The surface this binder covers is helical and mixed in character: greasy side chains sit beside acidic ones, so a binder residue may meet oil, negative charge or both. It belongs to a UPF0147 family protein from Methanobrevibacter sp., and the binder is a nanobody, a single antibody domain that reaches its target mainly through three loops, CDR1, CDR2 and CDR3. The structures and the binding outcomes below all come from computer prediction; they are reasonable estimates, and nothing here has been measured.

Target sequence: MSSQIDEVCEILDYIADNNTVPRNIREAAGDSSNLLKDEEQDQSIKISTVLGKLDEISNDPNIPVHARTLIWEVLSKLESI

Starting nanobody: QVQLQESGGGLVQAGGSLRVSCAASGRTEDILATAWFRQAPGKEREFLAAMWVYGSKHYGDSVRGRFTISRDYAKNSVDLQLDGLRPEDTAVYYCAAMEGFGDVSDPESYDYWGQGTQVTVSS

A model of the two together, with the target as the first chain:
Amino acid sequence: MSSQIDEVCEILDYIADNNTVPRNIREAAGDSSNLLKDEEQDQSIKISTVLGKLDEISNDPNIPVHARTLIWEVLSKLESI
Amino acid sequence: QVQLQESGGGLVQAGGSLRVSCAASGRTEDILATAWFRQAPGKEREFLAAMWVYGSKHYGDSVRGRFTISRDYAKNSVDLQLDGLRPEDTAVYYCAAMEGFGDVSDPESYDYWGQGTQVTVSS
């Protein structure tokens, strides 16, 4: 479980630092990674919040294919938790 | 389209080390994973190691602990450090890259392949 969250955060951090990805998507990825790492909040609430945010940006018409592919993998991994 | 070029192969004594490198050029922004395979004459292609673009690494069972995959950011390459080499490691070593999420150990997952670099380990 925590190793799956760790991998999700690695993917999100990669998106957040990838200058080929639009700023709004990079910021959503970074915010999501930071939230998942926040040990003060309930894990189910953190995951639900991140799922909603990432689902919304995965439908952004300006999202590059490589970013959408990564976000869909993040969604899939989080949903399996 | 993507081009992959391996380098660093050669002849080495048993117990020795080599580093093989995979340089990618062309439209590389969609590559999600890079992997190393090897093939000895008369044998099937064997998975050695893979690295996801975000850093996660995977190793084949036969090479775990002896081979190390890493990214060289200065050369923009994915390297495989081959330590503790044995004559059984003699093979052509291939670099491969895939654009999607697939089984990293399955050669059919990979969209691009290099021409290979020969590694020969003498006893």

Numbering simply runs along each chain as shown, so the nanobody numbers don't follow an antibody scheme. In the starting model, the target contributes Glu7, Glu10, Ile11 and Tyr14 from one helical stretch and Thr69, Leu70 and Glu73 from another. On the nanobody side, Leu32 in CDR1 lies against Thr69 and Leu70, Val53 in CDR2 against Tyr14, and Phe101 in CDR3 against Thr69, Leu70 and Glu73. Tyr54, also in CDR2, touches Glu7, Glu10, Ile11, Tyr14 and Leu70, with a hydrogen bond to Glu7. Each step below makes one substitution in the reference, meaning the best design so far, and a substitution is kept only if it improves on that reference.

The first step is G100V, in CDR3, right beside Phe101. Predicted binding is essentially unchanged, so the starting design remains the reference. Gly100 has no lasting contact with the target, and neither does Val100. Valine adds a small greasy side chain, but with no target surface to lean on, it probably has little to offer directly.

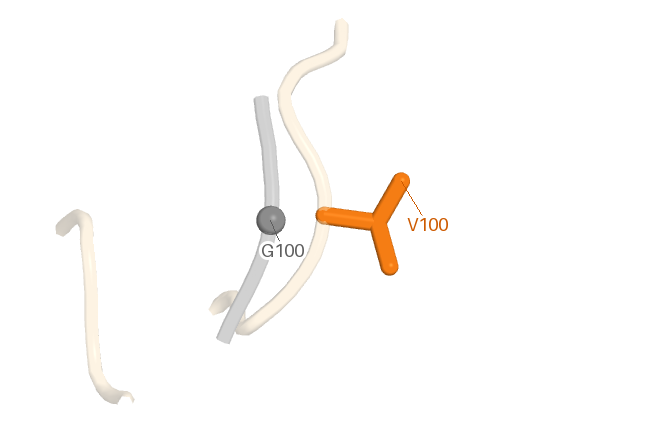
Close-up of G100V, with the old side chain in gray and the new one in orange; no target residue (blue) is close enough to be drawn. Throughout, dashed lines are the polar contacts of just the one model drawn; only those that persist from model to model count as bonds in the text.

Next comes F101N, one position along in CDR3. Predicted binding is weaker, and Phe101 stays. The phenylalanine lies against target Thr69, Leu70 and Glu73. For the asparagine variant the model doesn't settle on a reliable placement, so there are no new contacts to read. A plausible reason is polarity: asparagine is smaller and polar, and gives up the greasy surface that phenylalanine offers to Leu70.

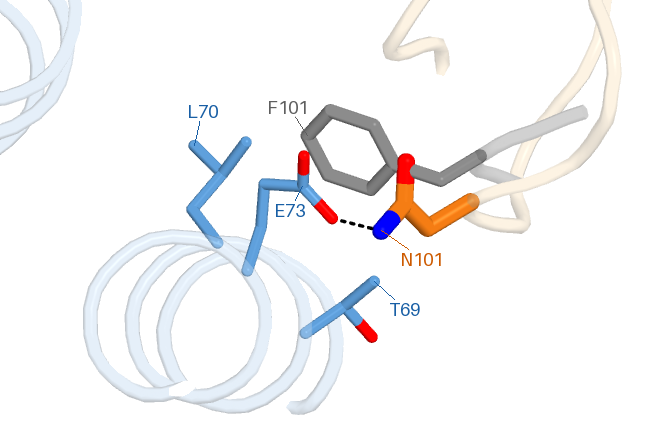
Close-up of F101N, with target residues Thr69, Leu70 and Glu73.

The same position is tested again with F101M. Predicted binding is stronger, so Met101 is carried forward and the reference changes. The contacts don't obviously foretell this: Phe101 touches Thr69, Leu70 and Glu73, while Met101 keeps only Glu73. Elsewhere, Glu29 in CDR1 picks up a contact with target His66. Methionine is still greasy but has no aromatic ring, and perhaps that slimmer shape suits the site better, though the contact list alone can't show it.

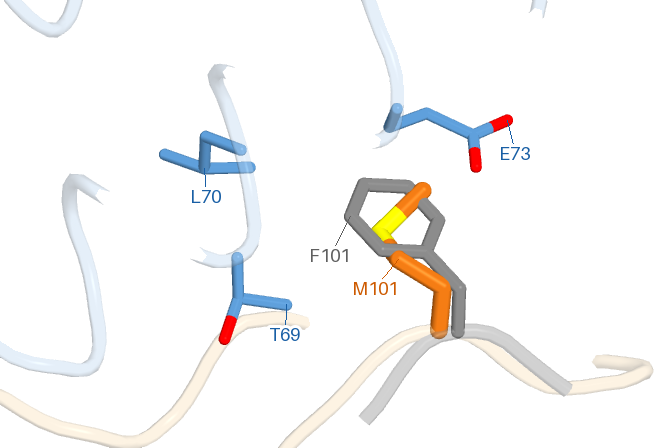
Close-up of F101M, with target residues Thr69, Leu70 and Glu73.

L32Y moves to CDR1. Against the Met101 reference, predicted binding is weaker, and Leu32 is retained. Leucine rests on target Thr69 and Leu70; tyrosine keeps both, then adds contact and a hydrogen bond with Glu73. The surroundings shift too. Tyr54 gains contact and a hydrogen bond with Glu73 but no longer lies against Glu7, and Asp30 loses a hydrogen bond to His66. The likely lesson is that the larger aromatic side chain disturbs its neighbors by more than its own new contacts repay.

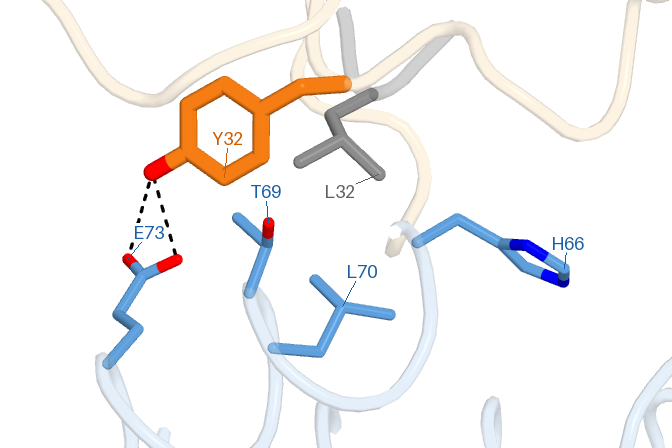
Close-up of L32Y, with target residues His66, Thr69, Leu70 and Glu73.

In CDR2, the substitution is S56N. Predicted binding is much weaker, and the reference keeps Ser56. That serine is only marginally in touch with target Glu7 and Glu10, and the model gives no dependable placement for Asn56. Both side chains are polar and uncharged, so the size of the drop is hard to account for. The contacts don't explain it.

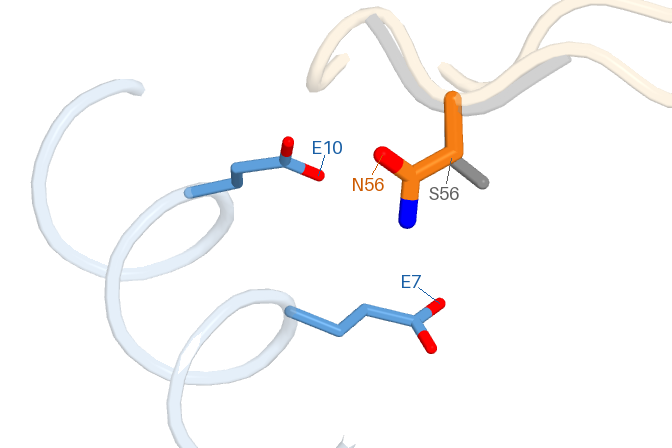
Close-up of S56N, the variant laid onto the earlier design's pose, with target residues Glu7 and Glu10.

Y54S swaps the CDR2 tyrosine for a serine. The result is much weaker predicted binding, so Tyr54 remains in the reference. This tyrosine reaches target Glu7, Glu10, Ile11, Tyr14 and Leu70, and hydrogen-bonds to Glu7. With serine, the model can't place the complex with confidence. Serine is polar but far smaller, and has no aromatic ring, so it presumably can't cover the same mixed patch of greasy and acidic residues.

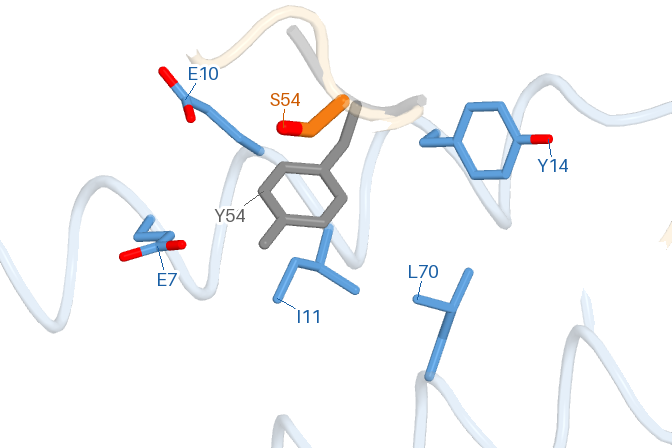
Close-up of Y54S, the variant laid onto the earlier design's pose, with target residues Glu7, Glu10, Ile11, Tyr14 and Leu70.

Back at position 56, this step tries S56R. Predicted binding is stronger, and Arg56 joins Met101 in the reference. Where Ser56 makes only marginal contact with target Glu7 and Glu10, Arg56 lies against Glu7 and forms salt bridges with both glutamates. A long, positively charged side chain facing two negative ones is a natural match, and that is the probable source of the gain. It comes even though Glu29 gives up its contact with His66.

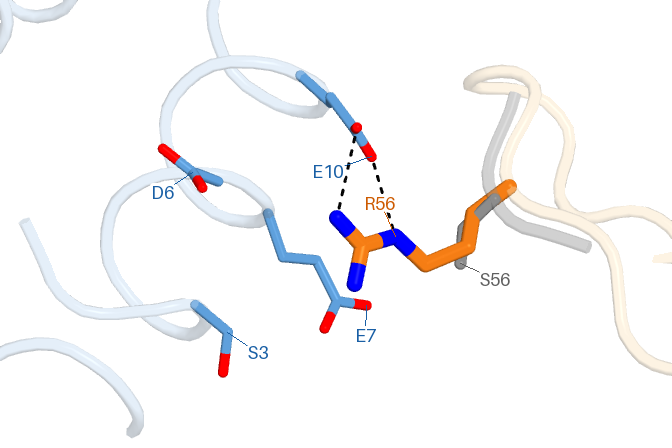
Close-up of S56R, with target residues Ser3, Asp6, Glu7 and Glu10.

E29L is a CDR1 substitution. It leaves predicted binding much weaker, and Glu29 is kept. In the current reference this glutamate only just reaches target His66, and Leu29 has no placement the model trusts. Leucine is of broadly similar size but carries no charge, so the loss of charge and polarity may matter here. With so little contact to begin with, though, the scale of the drop isn't explained by what the glutamate touches.

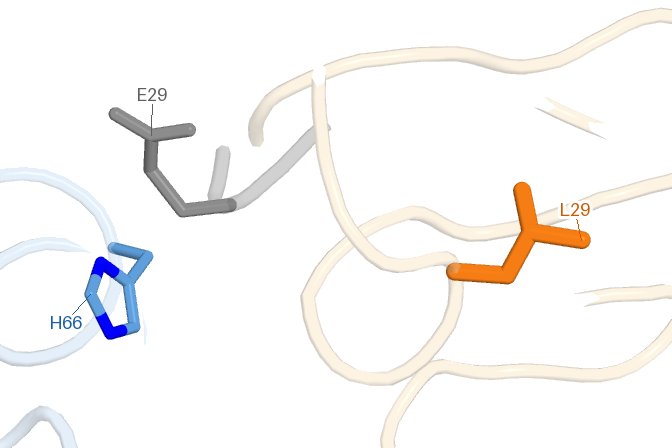
Close-up of E29L, the variant laid onto the earlier design's pose, with target residue His66.

V53P changes the CDR2 residue just before Tyr54. Predicted binding is much weaker, so Val53 stays. The valine sits against target Tyr14, while the proline variant has no reliable modelled position. Proline isn't much different from valine in bulk, but its ring restricts the backbone. A reasonable inference is that this stiffness upsets the CDR2 loop, which also carries Tyr54 and Arg56.

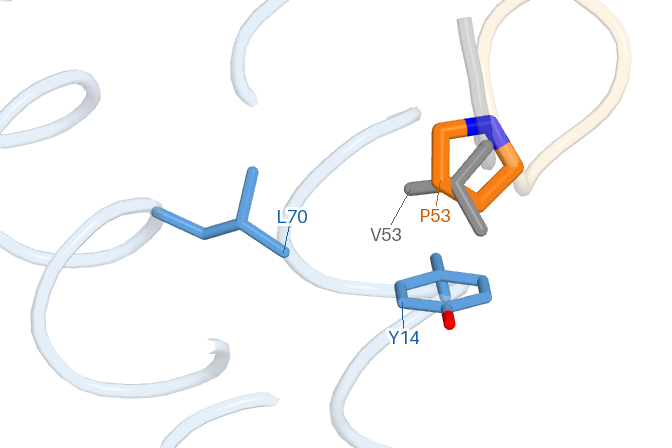
Close-up of V53P, the variant laid onto the earlier design's pose, with target residues Tyr14 and Leu70.

The substitution in this step is R56H. Predicted binding is weaker, and the reference holds on to Arg56. Histidine still lies against target Glu7 and makes a hydrogen bond to Glu10, but the salt bridges to the two glutamates are gone. Histidine is shorter than arginine and usually only partly charged near neutral pH, so it probably answers this acidic pair less fully.

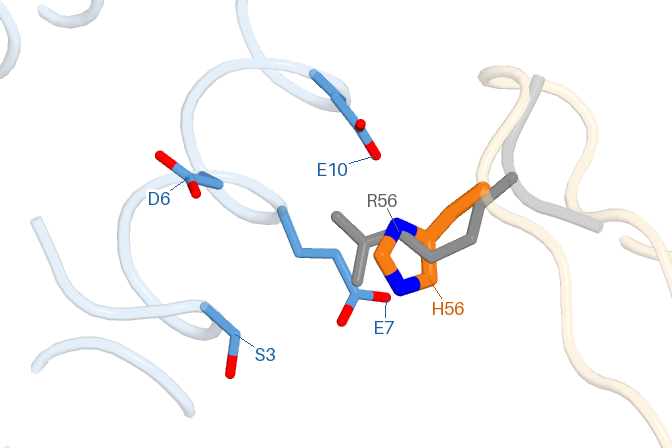
Close-up of R56H, with target residues Ser3, Asp6, Glu7 and Glu10.

D30N is a change in CDR1, next to Glu29. Predicted binding comes out about level with the reference, which therefore keeps Asp30. Both the aspartate and the asparagine make only slight contact with target Val65 and His66. The two side chains are nearly the same size and differ mainly in charge, which suggests that a negative charge at this spot counts for little in the prediction.

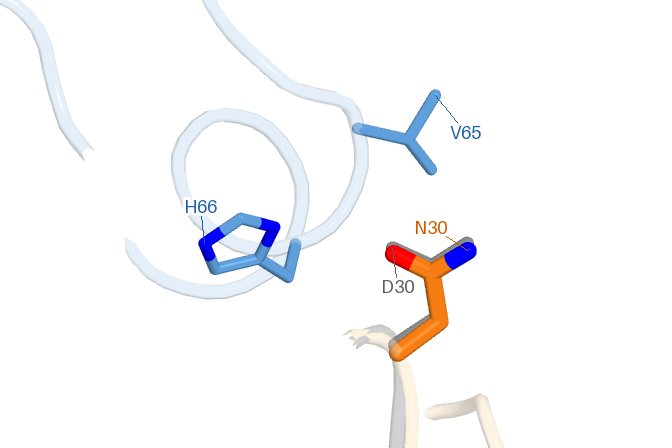
Close-up of D30N, with target residues Val65 and His66.

With V53A, position 53 gets a smaller side chain. Predicted binding is stronger, and Ala53 enters the reference alongside Met101 and Arg56. Alanine touches the same target residue as valine did, Tyr14. What changes is nearby: Glu29 now lies against Thr20 and His66. One reading is that trimming bulk at 53 lets the nanobody settle a little differently while keeping its contact with Tyr14, although the model doesn't prove that link.

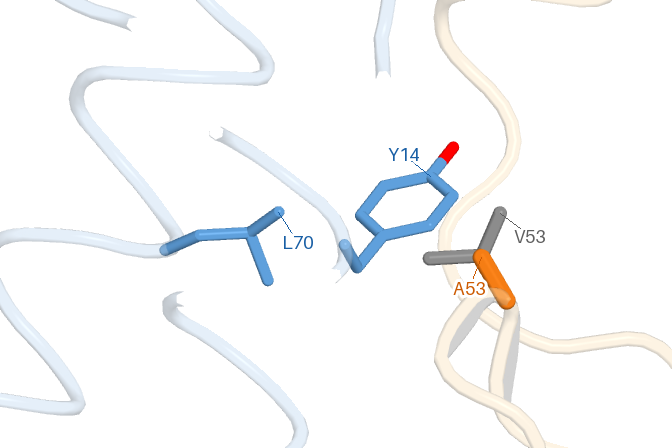
Close-up of V53A, with target residues Tyr14 and Leu70.

M101F puts the original phenylalanine back into the updated reference. Predicted binding is weaker, so Met101 remains. Met101 touches only target Glu73, whereas Phe101 reaches Ile11, Thr69, Leu70 and Glu73. Meanwhile Leu32 loses its contact with Thr69, and Tyr54 loses Leu70. The bulky ring seems to take over surface that its neighbors were using, so its longer contact list isn't a net gain.

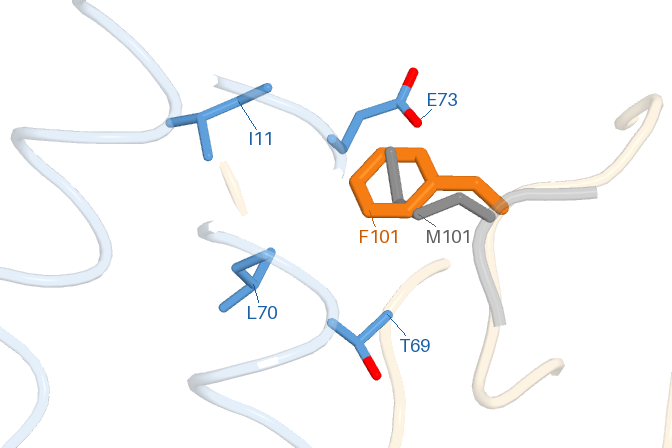
Close-up of M101F, with target residues Ile11, Thr69, Leu70 and Glu73.

R56Y tests an aromatic residue against the acidic pair. Predicted binding is much weaker, and Arg56 is kept. Tyr56 still lies against target Glu7 and Glu10, but the salt bridges vanish. Asp30 gains a hydrogen bond to His66, while Glu29 drops its contacts with Thr20 and His66. Touching the glutamates evidently isn't enough in this model; tyrosine has size and some polarity, but no positive charge to set against them.

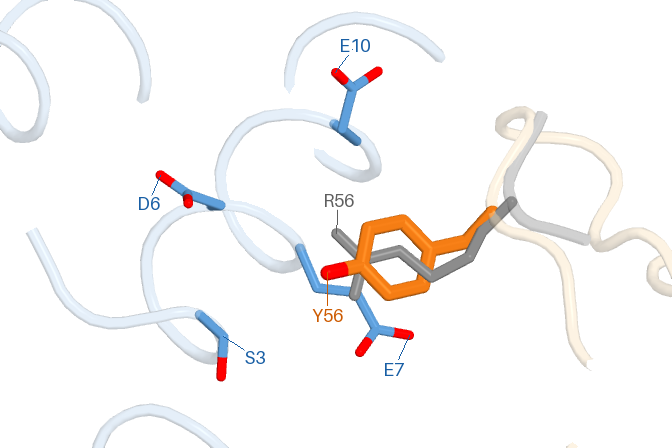
Close-up of R56Y, with target residues Ser3, Asp6, Glu7 and Glu10.

A53Y places a large aromatic side chain where the reference has alanine. The outcome is much weaker predicted binding, so Ala53 stays. Alanine rests on target Tyr14; for Tyr53 the model offers no trustworthy arrangement. Size is the likeliest problem, since tyrosine is far bulkier than either the alanine or the earlier valine, both of which are modelled against Tyr14.

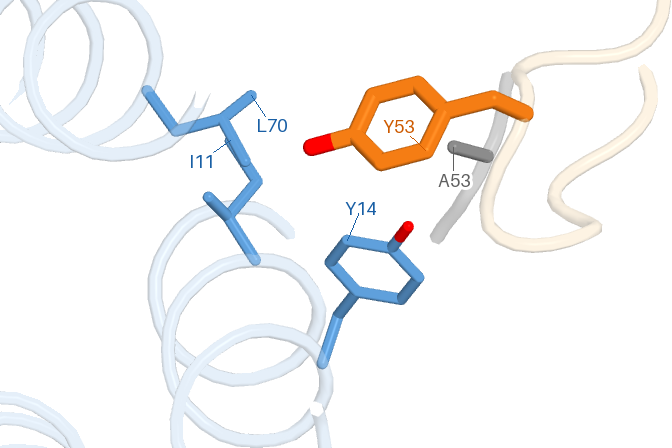
Close-up of A53Y, with target residues Ile11, Tyr14 and Leu70.

At position 56 again, R56F brings in a ring with no polar group. Predicted binding is much weaker, and the reference is unchanged. Phe56 lies against target Glu7 and Glu10, as Tyr56 does, without any salt bridge, and Glu29 loses its contact with His66. A greasy, uncharged side chain against two glutamates is a poor chemical match, which probably accounts for much of the drop.

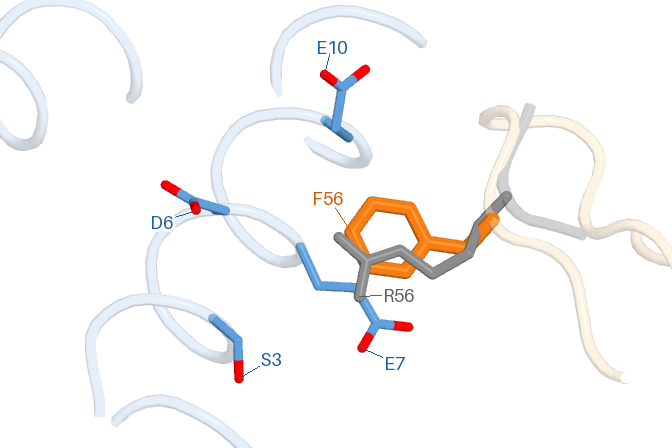
Close-up of R56F, with target residues Ser3, Asp6, Glu7 and Glu10.

R56T goes to a small polar residue at the same place. Predicted binding is much weaker here too, so Arg56 is retained. Thr56 keeps a hydrogen bond to target Glu10 but loses the contact with Glu7 and both salt bridges. Asp30 gains a hydrogen bond to His66, which doesn't make up the difference. Threonine is short and uncharged, so it likely can't serve both glutamates as arginine does.

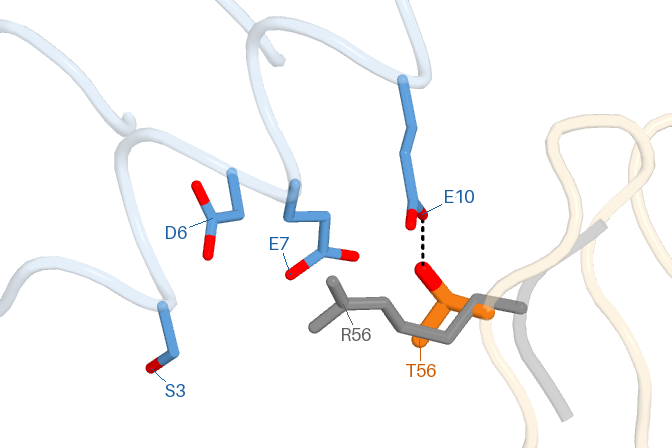
Close-up of R56T, with target residues Ser3, Asp6, Glu7 and Glu10.

L32F revisits CDR1. Predicted binding is much weaker, and Leu32 stays in the reference. Phe32 holds on to target Thr69 and Leu70 and adds Glu73, while Met101 picks up a contact with Trp72 and Glu29 loses Thr20. As with tyrosine at this position, more contact doesn't bring a better prediction. The shared feature is a larger, aromatic side chain, which probably crowds a spot that leucine fills comfortably.

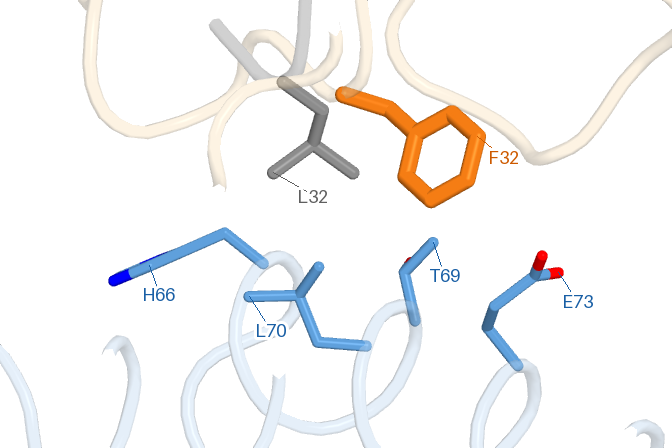
Close-up of L32F, with target residues His66, Thr69, Leu70 and Glu73.

The best design overall is therefore the start plus F101M/S56R/V53A. Its predicted binding is much stronger than that of the starting nanobody, and the model is confident about the interface. Whether it binds in reality is unknown.

Final nanobody: QVQLQESGGGLVQAGGSLRVSCAASGRTEDILATAWFRQAPGKEREFLAAMWAYGRKHYGDSVRGRFTISRDYAKNSVDLQLDGLRPEDTAVYYCAAMEGMGDVSDPESYDYWGQGTQVTVSS

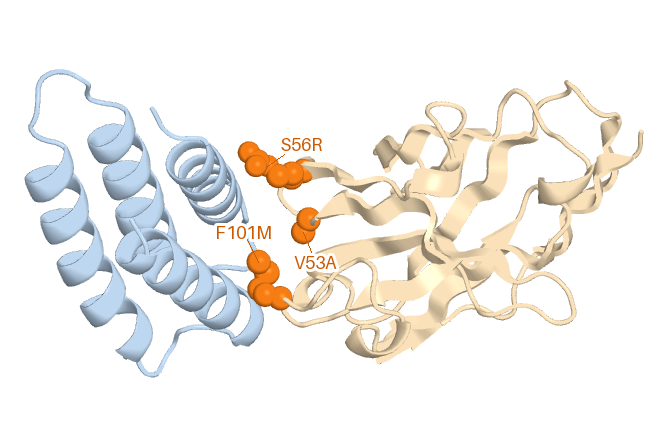
The whole final complex, with the target in pale blue, the nanobody in pale orange, and the side chains that differ from the start shown as orange spheres.

What does this target want from a binder? The predictions favor a CDR2 loop that does most of the work, with CDR1 and CDR3 in compact supporting roles.

Position 56 gives the clearest lesson. Facing target Glu7 and Glu10, the predictions favor a long, positively charged side chain: arginine does better than serine, histidine, tyrosine, phenylalanine or threonine in direct comparisons. Contact or a single hydrogen bond doesn't replace the salt bridges. Asparagine also does badly there, in the earlier serine background, for reasons the contacts leave open.

At position 54, the predictions favor keeping tyrosine, which combines a broad aromatic face for Ile11, Tyr14 and Leu70 with a hydrogen bond to Glu7. Only serine has been tried in its place, so the case against tiny side chains is better supported than any ranking of larger ones.

Position 53 calls for something small against Tyr14. Alanine is predicted to beat valine, and tyrosine looks far too big. Proline is best avoided too, probably because of its stiffness, not its size.

Leucine is favored at position 32, against Thr69 and Leu70, over either aromatic residue tested. At position 101, near Glu73, methionine is favored over phenylalanine in two different backgrounds, and polar asparagine also falls short of phenylalanine. At both positions, an aromatic ring gains contacts and still loses in at least one comparison, so counting contacts is a poor guide here.

In CDR1, the predictions favor leaving Glu29 alone, at least as against leucine, although its contacts with Thr20 and His66 come and go without tracking the outcome. Asp30 tolerates asparagine, and Gly100 tolerates valine, so neither looks like a strong lever on its own. In short, the predictions favor positive charge for the glutamate pair, a tyrosine beside it, and slim, greasy side chains around them, and they warn against filling every gap with a ring.